Mutating a minibinder against a BLUF domain-containing protein

The target is a BLUF domain-containing protein from Bacteroidota.

Target sequence: MGKLYHLVYSSKRAPHCSDEEIKKILASCKKNNPLENVTGILIHSDNRFIQYIEGDKNILKLYDKIKEDDRHYNVRLLGYRTIKNRIFPSWQMGFKNIEKLGFNTDISKEDIVIFNNMINGDTPEQNIGISLLKRFFEKA

Starting binder: NMDEEFFRLAKEVLTPEQYELFLKKYEEQGEQFAAPAEFFMYWARKNLEKEGGVTPDQLNEVMGKFYEKYGDELFDYMLKQ

Modelled complex:
């Protein structure tokens, strides 16, 4: 069994990345992430993305694809490390629009609990990826 | 400054051969990244799992020690970029 990693990046939303493009990103994640055992969350606003993903070493190849996506730019790798446990263990998280919470995705009750624990500082370990996400929400 | 501390930590943890290669690649490609820590994470992934490359333990040690001292500063800086 290979090691489990997390990866966190931020990026600027491209001007042509409409809300309709956001829906396409969500649909693609829902289809593809389970096939690769990738879990996590994508947070978006009018001008920025931040994403936390968990998976085996293959998330590095996924990051290469993400970096080349023209729906965003100025992609910055904020964190990449091994982790002991997934924060999002059963299904990749839906997308959150910070200004329109829940508008662009179906959020299960389980995901809401996980998200609230993440935001409210109930982090089980020193998970730098979660710390980075919390700082992003604090600025929102 | 946090960049200087990052190079010190990388030198401490990496072998001399790994550190020299890191510096060479940083000089070639580092301009695209906001900080040497960001470049290191990106570069290390290319060498992970290769013979003679950076190990997961080395990655965790460099980044863990760096984040302990400068994680908040790095994050604030990179989000403003």
């Amino acid at each position: 069994m290979g090691k489990l990693y997390h990866l966190v990046y931020s990026s600027k939303r491209a001007p042509h990345c409409s809300d309709e493009e956001i829906k396409k990103i969500l649909a693609s994640c829902k289809k593809n992430n389970p096939l690769e055992n990738v879990t996590g969350i994508l947070i978006h606003s009018d001008n920025r993305f931040i994403q936390y993903i968990e998976g085996d070493k293959n998330i590095l190849k996924l990051y290469d694809k993400i970096k080349e996506d023209d729906r965003h730019y100025n992609v910055r790798l904020l964190g990449y490390r091994t982790i002991k446990n997934r924060i999002f263990p059963s299904w990749q998280m839906g997308f959150k629009n910070i200004e329109k919470l829940g508008f662009n995705t179906d959020i299960s009750k389980e995901d809401i609990v996980i998200f609230n624990n993440m935001i409210n500082g109930d982090t089980p370990e020193q998970n730098i990826g979660i710390s980075l996400l919390k700082r992003f929400f604090e600025k929102a | 400054n946090m960049d200087e501390e990052f190079f010190r930590l990388a030198k401490e943890v990496l072998t001399p051969e790994q550190y020299e290669l890191f510096l060479k690649k940083y000089e070639e490609q580092g301009e695209q990244f906001a900080a040497p820590a960001e470049f290191f994470m990106y570069w290390a992934r290319k060498n992970l799992e290769k013979e003679g490359g950076v190990t997961p333990d080395q990655l965790n040690e460099v980044m863990g020690k760096f984040y302990e001292k400068y994680g908040d500063e790095l994050f604030d800086y990179m989000l403003k970029q």

Every structure and binding effect described here is computed, and none has been measured.

1. If Leu79Glu is introduced into the starting binder, the predicted verdict for binding is severe impairment. Leu79, in binder helix 4, hydrogen bonds through its backbone to target Arg48. Glutamate might seem a natural partner for that arginine, but the variant cannot be placed reliably on the target, so its contacts offer no explanation. The starting binder remains the working design.

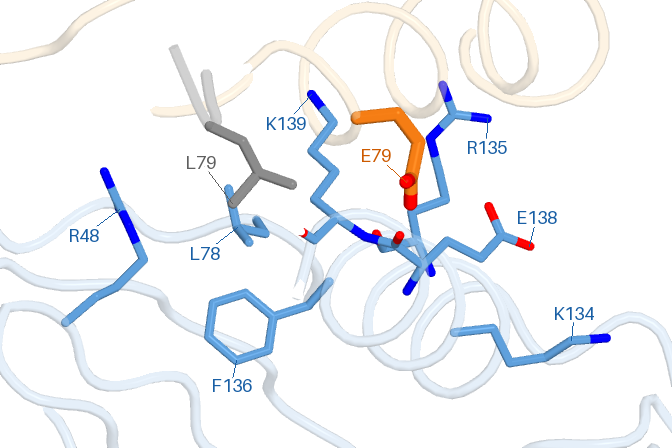
Leu79Glu laid onto the earlier design's pose, with the old side chain gray, the new one orange and target residues, including Arg48 and Arg135, blue. Here and below, any dashes link polar atoms that lie close in one sampled model; the discussion ignores those that don't recur across predictions.

2. Introduce Leu74Tyr and what you get is an improvement in predicted binding. Leu74, in binder helix 4, has no lasting contact with the target. Tyrosine reaches further, hydrogen bonding to the backbone of target Leu77 and resting against target Leu78. These additions probably outweigh the loss of binder Phe75's contact with that same Leu78. The mutation joins the working design.

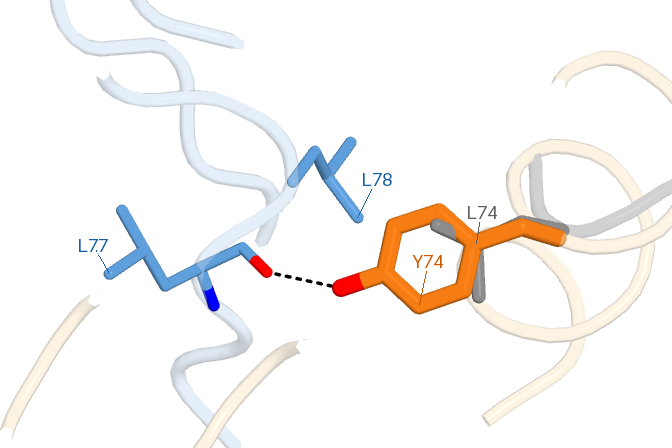
Leu74Tyr with target Leu77 and Leu78.

3. For the Tyr67Leu variant, computed affinity relative to the working design falls. Both side chains reach from binder helix 4 to target Ile128, but leucine has no hydroxyl to bond with the backbone of target Leu78. Binder Ala34 also loses target Arg76, and binder Glu38 loses target Leu77, suggesting that the tyrosine helps seat a wider area. Tyr67 stays.

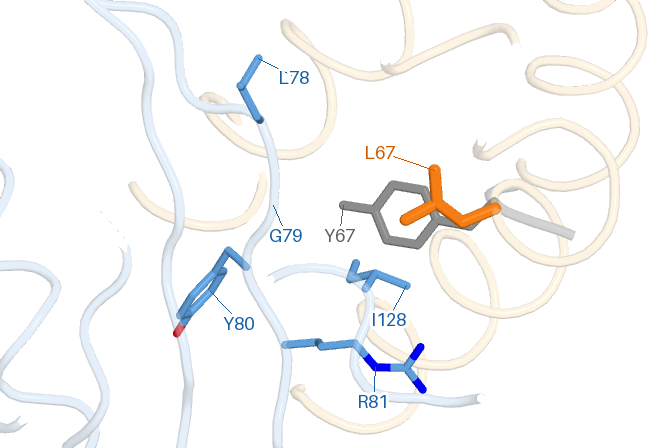
Tyr67Leu with target Leu78, Arg81 and Ile128.

4. If we introduce Leu48Ala, we see much tighter predicted binding. Leu48, in a binder loop, lies against target Tyr5 and Tyr80, while alanine makes no persistent contact. Nearby, binder Arg45 trades target Leu60 and Asp64 for a hydrogen bond to target Tyr5, and binder Tyr42 and Lys46 pick up target Asp64 and Leu60, respectively. Removing bulk may let helix 3 settle more favorably. Ala48 is carried forward.

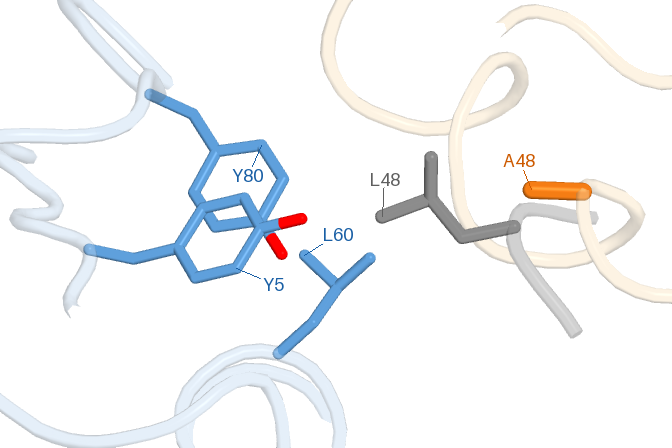
Leu48Ala with target Tyr5, Leu60 and Tyr80.

5. Swapped into the working design, Glu38Asp is expected to impair binding greatly. Glu38, in binder helix 3, lies along target Arg76 and Leu77 and hydrogen bonds to the latter's backbone. Aspartate keeps the charge but is one carbon shorter, perhaps too short to make that bond. No dependable bound structure emerges, and the mutation is dropped.

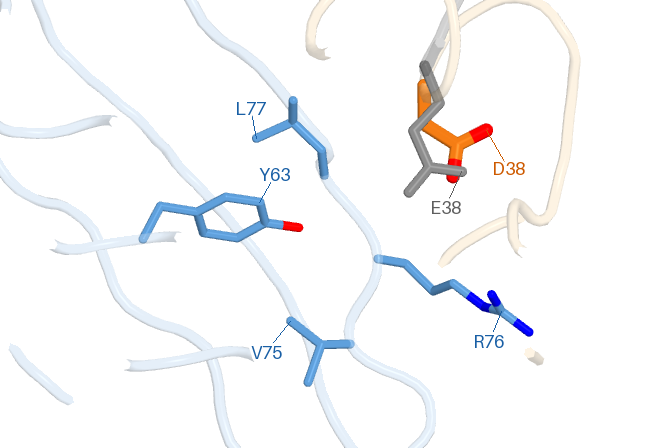
Glu38Asp with target Tyr63, Val75, Arg76 and Leu77.

6. If Ala34Gly+Glu38Met is introduced, the computed verdict is a large loss of binding. Binder Ala34, in a loop, and Glu38 both touch target Arg76 beforehand, whereas the variant's placement is uncertain. Glycine removes a methyl group and adds flexibility, and methionine lacks the carboxylate that suits a backbone amide. Either could be responsible, and neither is kept.

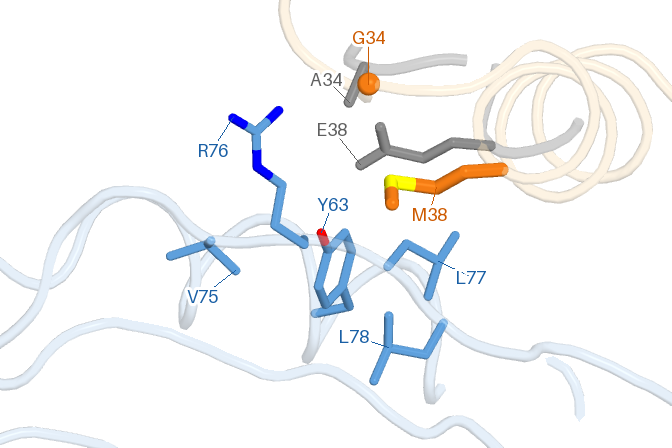
Ala34Gly+Glu38Met with target Tyr63 and Val75 through Leu78.

7. Introduce Glu38Trp and the prediction is a steep decline in binding. Again there is no trustworthy arrangement of the complex. Shorter, nonpolar and bulky replacements have now all appeared in much poorer variants, suggesting that the bond to target Leu77 needs both glutamate's reach and its carboxylate. The working design retains Glu38.

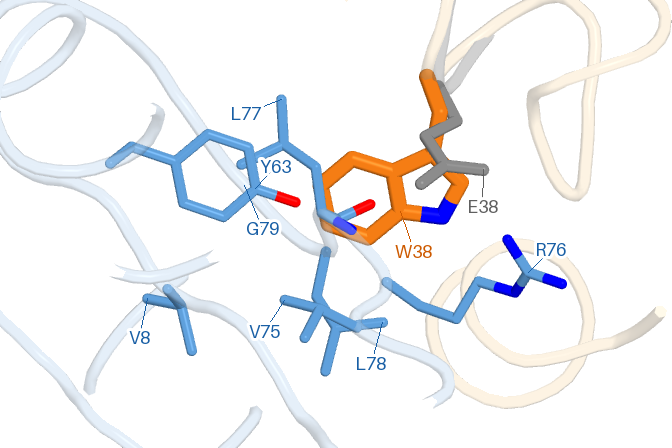
Glu38Trp laid onto the earlier design's pose, with target Tyr63, Arg76 and Leu77.

8. For the Asn60Asp+Gly64Tyr variant, predicted affinity drops below that of the working design. In binder helix 4, Asn60 contacts target Arg81 and hydrogen bonds to the backbone and side chain of target Thr82. Here aspartate only grazes them, and the tyrosine, like the glycine it replaces, hardly engages Arg81. Binder Arg45, Pro56 and Leu59 also lose contacts. The ring may add bulk without gaining a partner, though this pair cannot separate the two effects. Both are discarded.

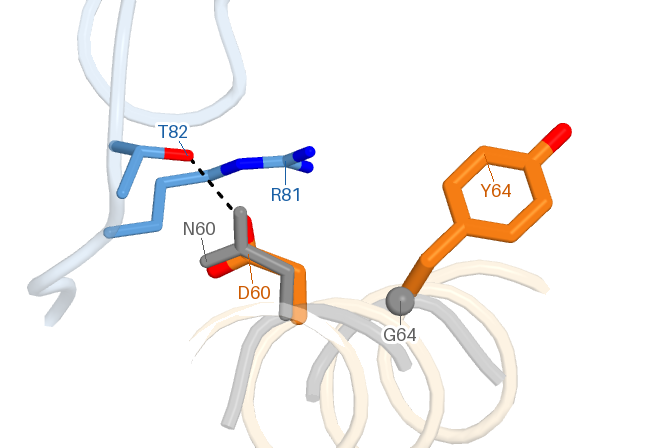
Asn60Asp+Gly64Tyr with target Arg81 and Thr82.

9. If we introduce Leu79Asp, we see looser modelled binding. A salt bridge replaces the backbone hydrogen bond to target Arg48, while binder Gln32 loses its backbone bond to target Arg76. Both acids tried here fare worse than leucine, possibly because leucine better supports the end of helix 4. A new salt bridge does not guarantee a gain, and Leu79 stays.

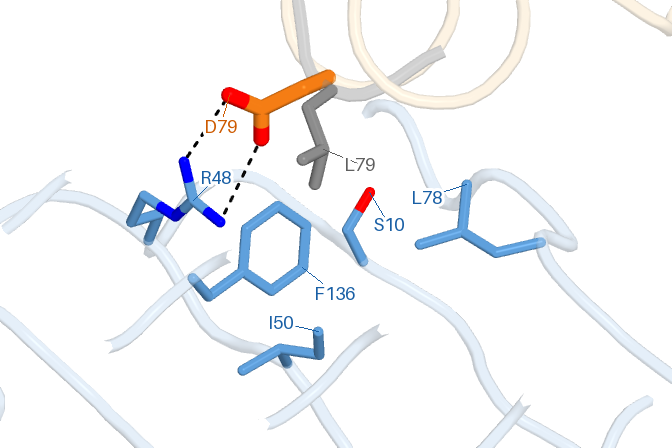
Leu79Asp with target Ser10, Arg48 and Ile50.

10. Swapped into the working design, Tyr42Phe sharply weakens predicted binding. Tyr42, in binder helix 3, sits against target Tyr63 and Asp64 and hydrogen bonds to that aspartate. Phenylalanine merely brushes target Lys67 and Leu77, and the salt bridge from binder Glu49 to target Lys57 disappears. The residues differ only by a hydroxyl, which probably holds the ring in place. Tyr42 is retained.

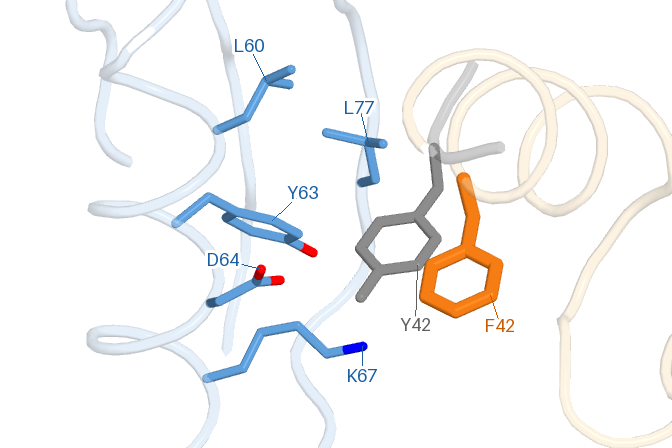
Tyr42Phe with target Tyr63, Asp64, Lys67 and Leu77.

11. If Asp72Arg+Asp76Pro is introduced, the expected result is badly impaired binding. Both aspartates in binder helix 4 form salt bridges with target Arg135, and Asp76 also pairs with target Lys139. Neither replacement holds a contact, and the binder shifts, losing interactions at Gln32, Tyr42 and Arg45. Charge repulsion and a proline-distorted helix are both plausible causes. The pair is set aside.

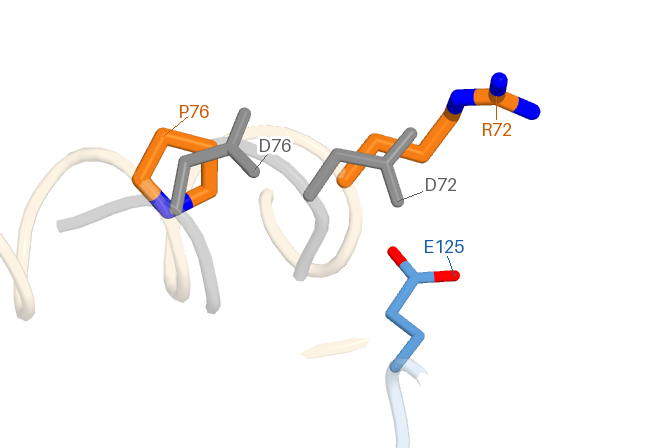
Asp72Arg+Asp76Pro, with the old binder laid onto the new pose and target Glu125 drawn.

12. Introduce Met78Leu and you get no real shift in computed binding. From binder helix 4, either side chain nestles against target Arg76 and Leu78. The site appears to accept nonpolar residues of similar size, whether branched or not. With nothing clearly gained, the working design keeps Met78.

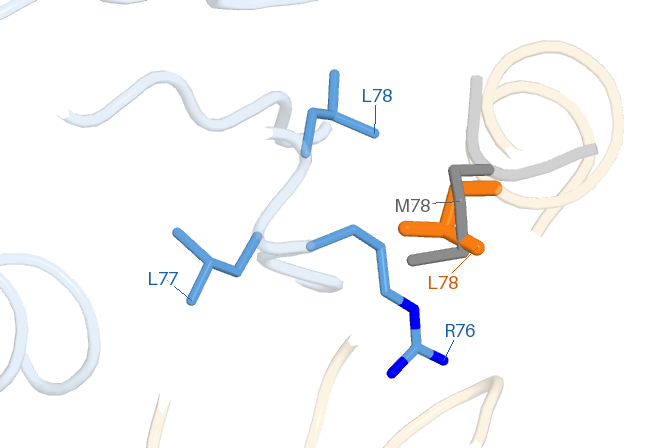
Met78Leu with target Arg76, Leu77 and Leu78.

13. For the Asn60Asp+Phe75Tyr variant, modelled affinity relative to the working design falls. In binder helix 4, Asp60 preserves the hydrogen bonds to target Thr82, while Tyr75 keeps phenylalanine's contacts with target Ile128, Leu132 and Arg135 and adds target Leu78. Binder Asp57 even gains a salt bridge to target Lys3. The contacts do not explain the decline, though burying a hydroxyl among nonpolar groups could be costly. Neither mutation is adopted.

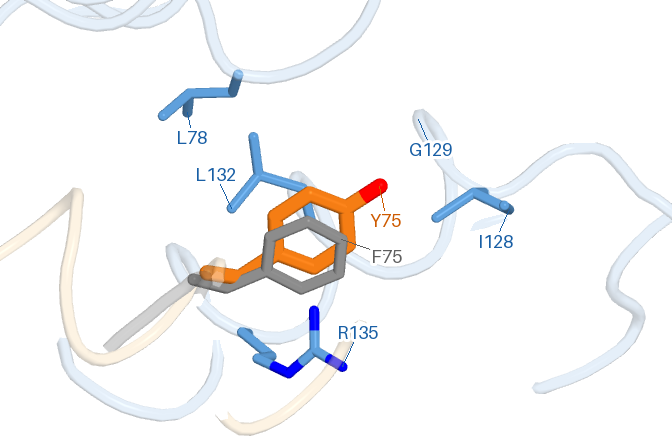
Phe75Tyr with target Leu78, Ile128, Leu132 and Arg135.

14. If we introduce Arg45Gly+Gly64Asp, we see tighter predicted binding. In binder helix 3, removing Arg45 gives up a hydrogen bond to target Tyr5 and most contact with target Tyr80. In helix 4, the binder's new Asp64 forms a salt bridge with target Arg81, which glycine scarcely reached. Binder Tyr42 gains target Leu60, while binder Gln32 loses its bond to target Arg76. The benefit could come from the charge pair, reduced crowding or both. The two mutations enter the working design together.

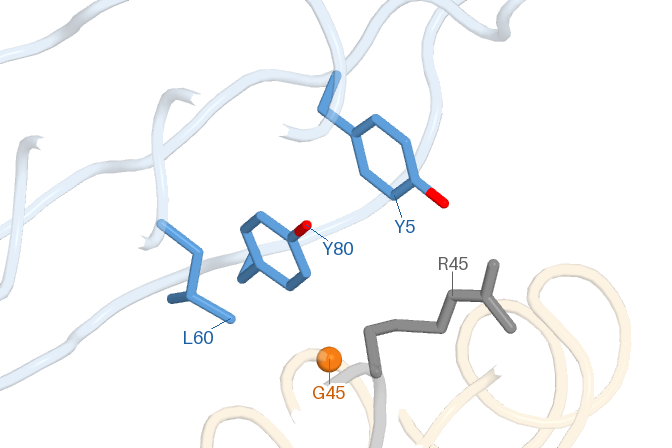
Arg45Gly with target Tyr5, Leu60 and Tyr80.

15. Swapped into the working design alone, Asn60Asp leaves predicted binding essentially unaltered. Aspartate maintains the hydrogen bonds to target Thr82 and adds a salt bridge to target Arg81, perhaps of little value now that binder Asp64 pairs with it. This hints that the accompanying mutations mattered in variants 8 and 13, although the background has since changed. Asn60 stays.

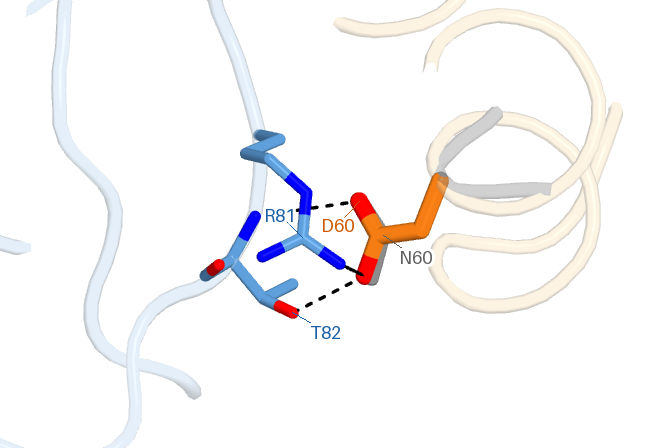
Asn60Asp with target Arg81 and Thr82.

16. If Gln32Asn+Lys46Tyr is introduced, the computed verdict for binding is no appreciable change. Position 32, in binder helix 2, only skims target Arg76 with either amide. In helix 3, Tyr46 keeps lysine's contact with target Leu60 and exchanges the salt bridge to target Asp64 for hydrogen bonds to that aspartate and the Leu60 backbone. Binder Tyr42 loses target Leu60, while binder Asp76 pairs with target Lys139. The trades may roughly cancel, and neither mutation is kept.

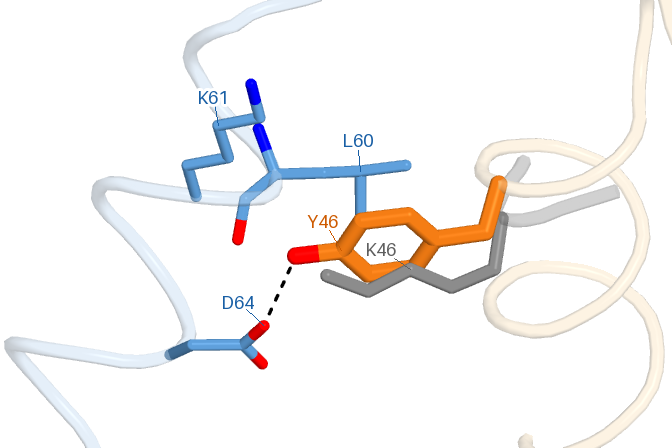
Lys46Tyr with target Leu60, Lys61 and Asp64.

The best design overall carries Arg45Gly+Leu48Ala+Gly64Asp+Leu74Tyr. It is predicted to bind far better than the starting binder, and its interface is modelled with confidence.

Final binder: NMDEEFFRLAKEVLTPEQYELFLKKYEEQGEQFAAPAEFFMYWAGKNAEKEGGVTPDQLNEVMDKFYEKYGDEYFDYMLKQ

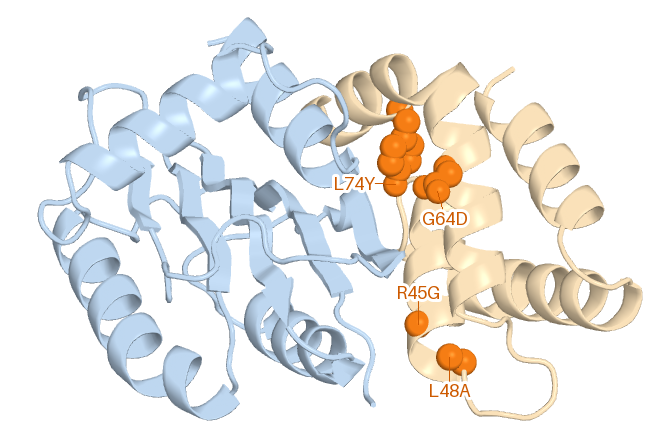
The whole final complex, with the target pale blue, the binder pale orange and side chains that differ from the start as orange spheres.

The predictions favor a binder that grips the target strand running from Arg76 to Thr82, combining hydrogen bonds to its backbone with nonpolar packing. Binder Glu38 and Tyr74 bond to target Leu77, binder Tyr67 to target Leu78, and binder Asn60 to target Thr82, while binder Met41 and Met78 cover the strand. Position 38 appears to need glutamate, and positions 67 and 74 prefer tyrosine to leucine. Position 78 tolerates leucine, and position 60 tolerates aspartate in the final background.

Around that strand, the models favor binder Tyr42, whose hydroxyl meets target Asp64, and binder Phe75 against target Ile128 and Leu132. Acidic side chains at binder positions 49, 64 and 72 complement target Lys57, Arg81 and Arg135, respectively. Near target Tyr5 and Tyr80, small binder residues do well: alanine at 48, and glycine at 45 when accompanied by aspartate at 64.

The predictions argue against replacing binder Glu38, removing the hydroxyl of Tyr42, shortening Tyr67 to leucine or placing an acid at 79. On the less direct evidence of paired mutations, they also discourage tyrosine at 64 or 75, and arginine at 72 together with proline at 76.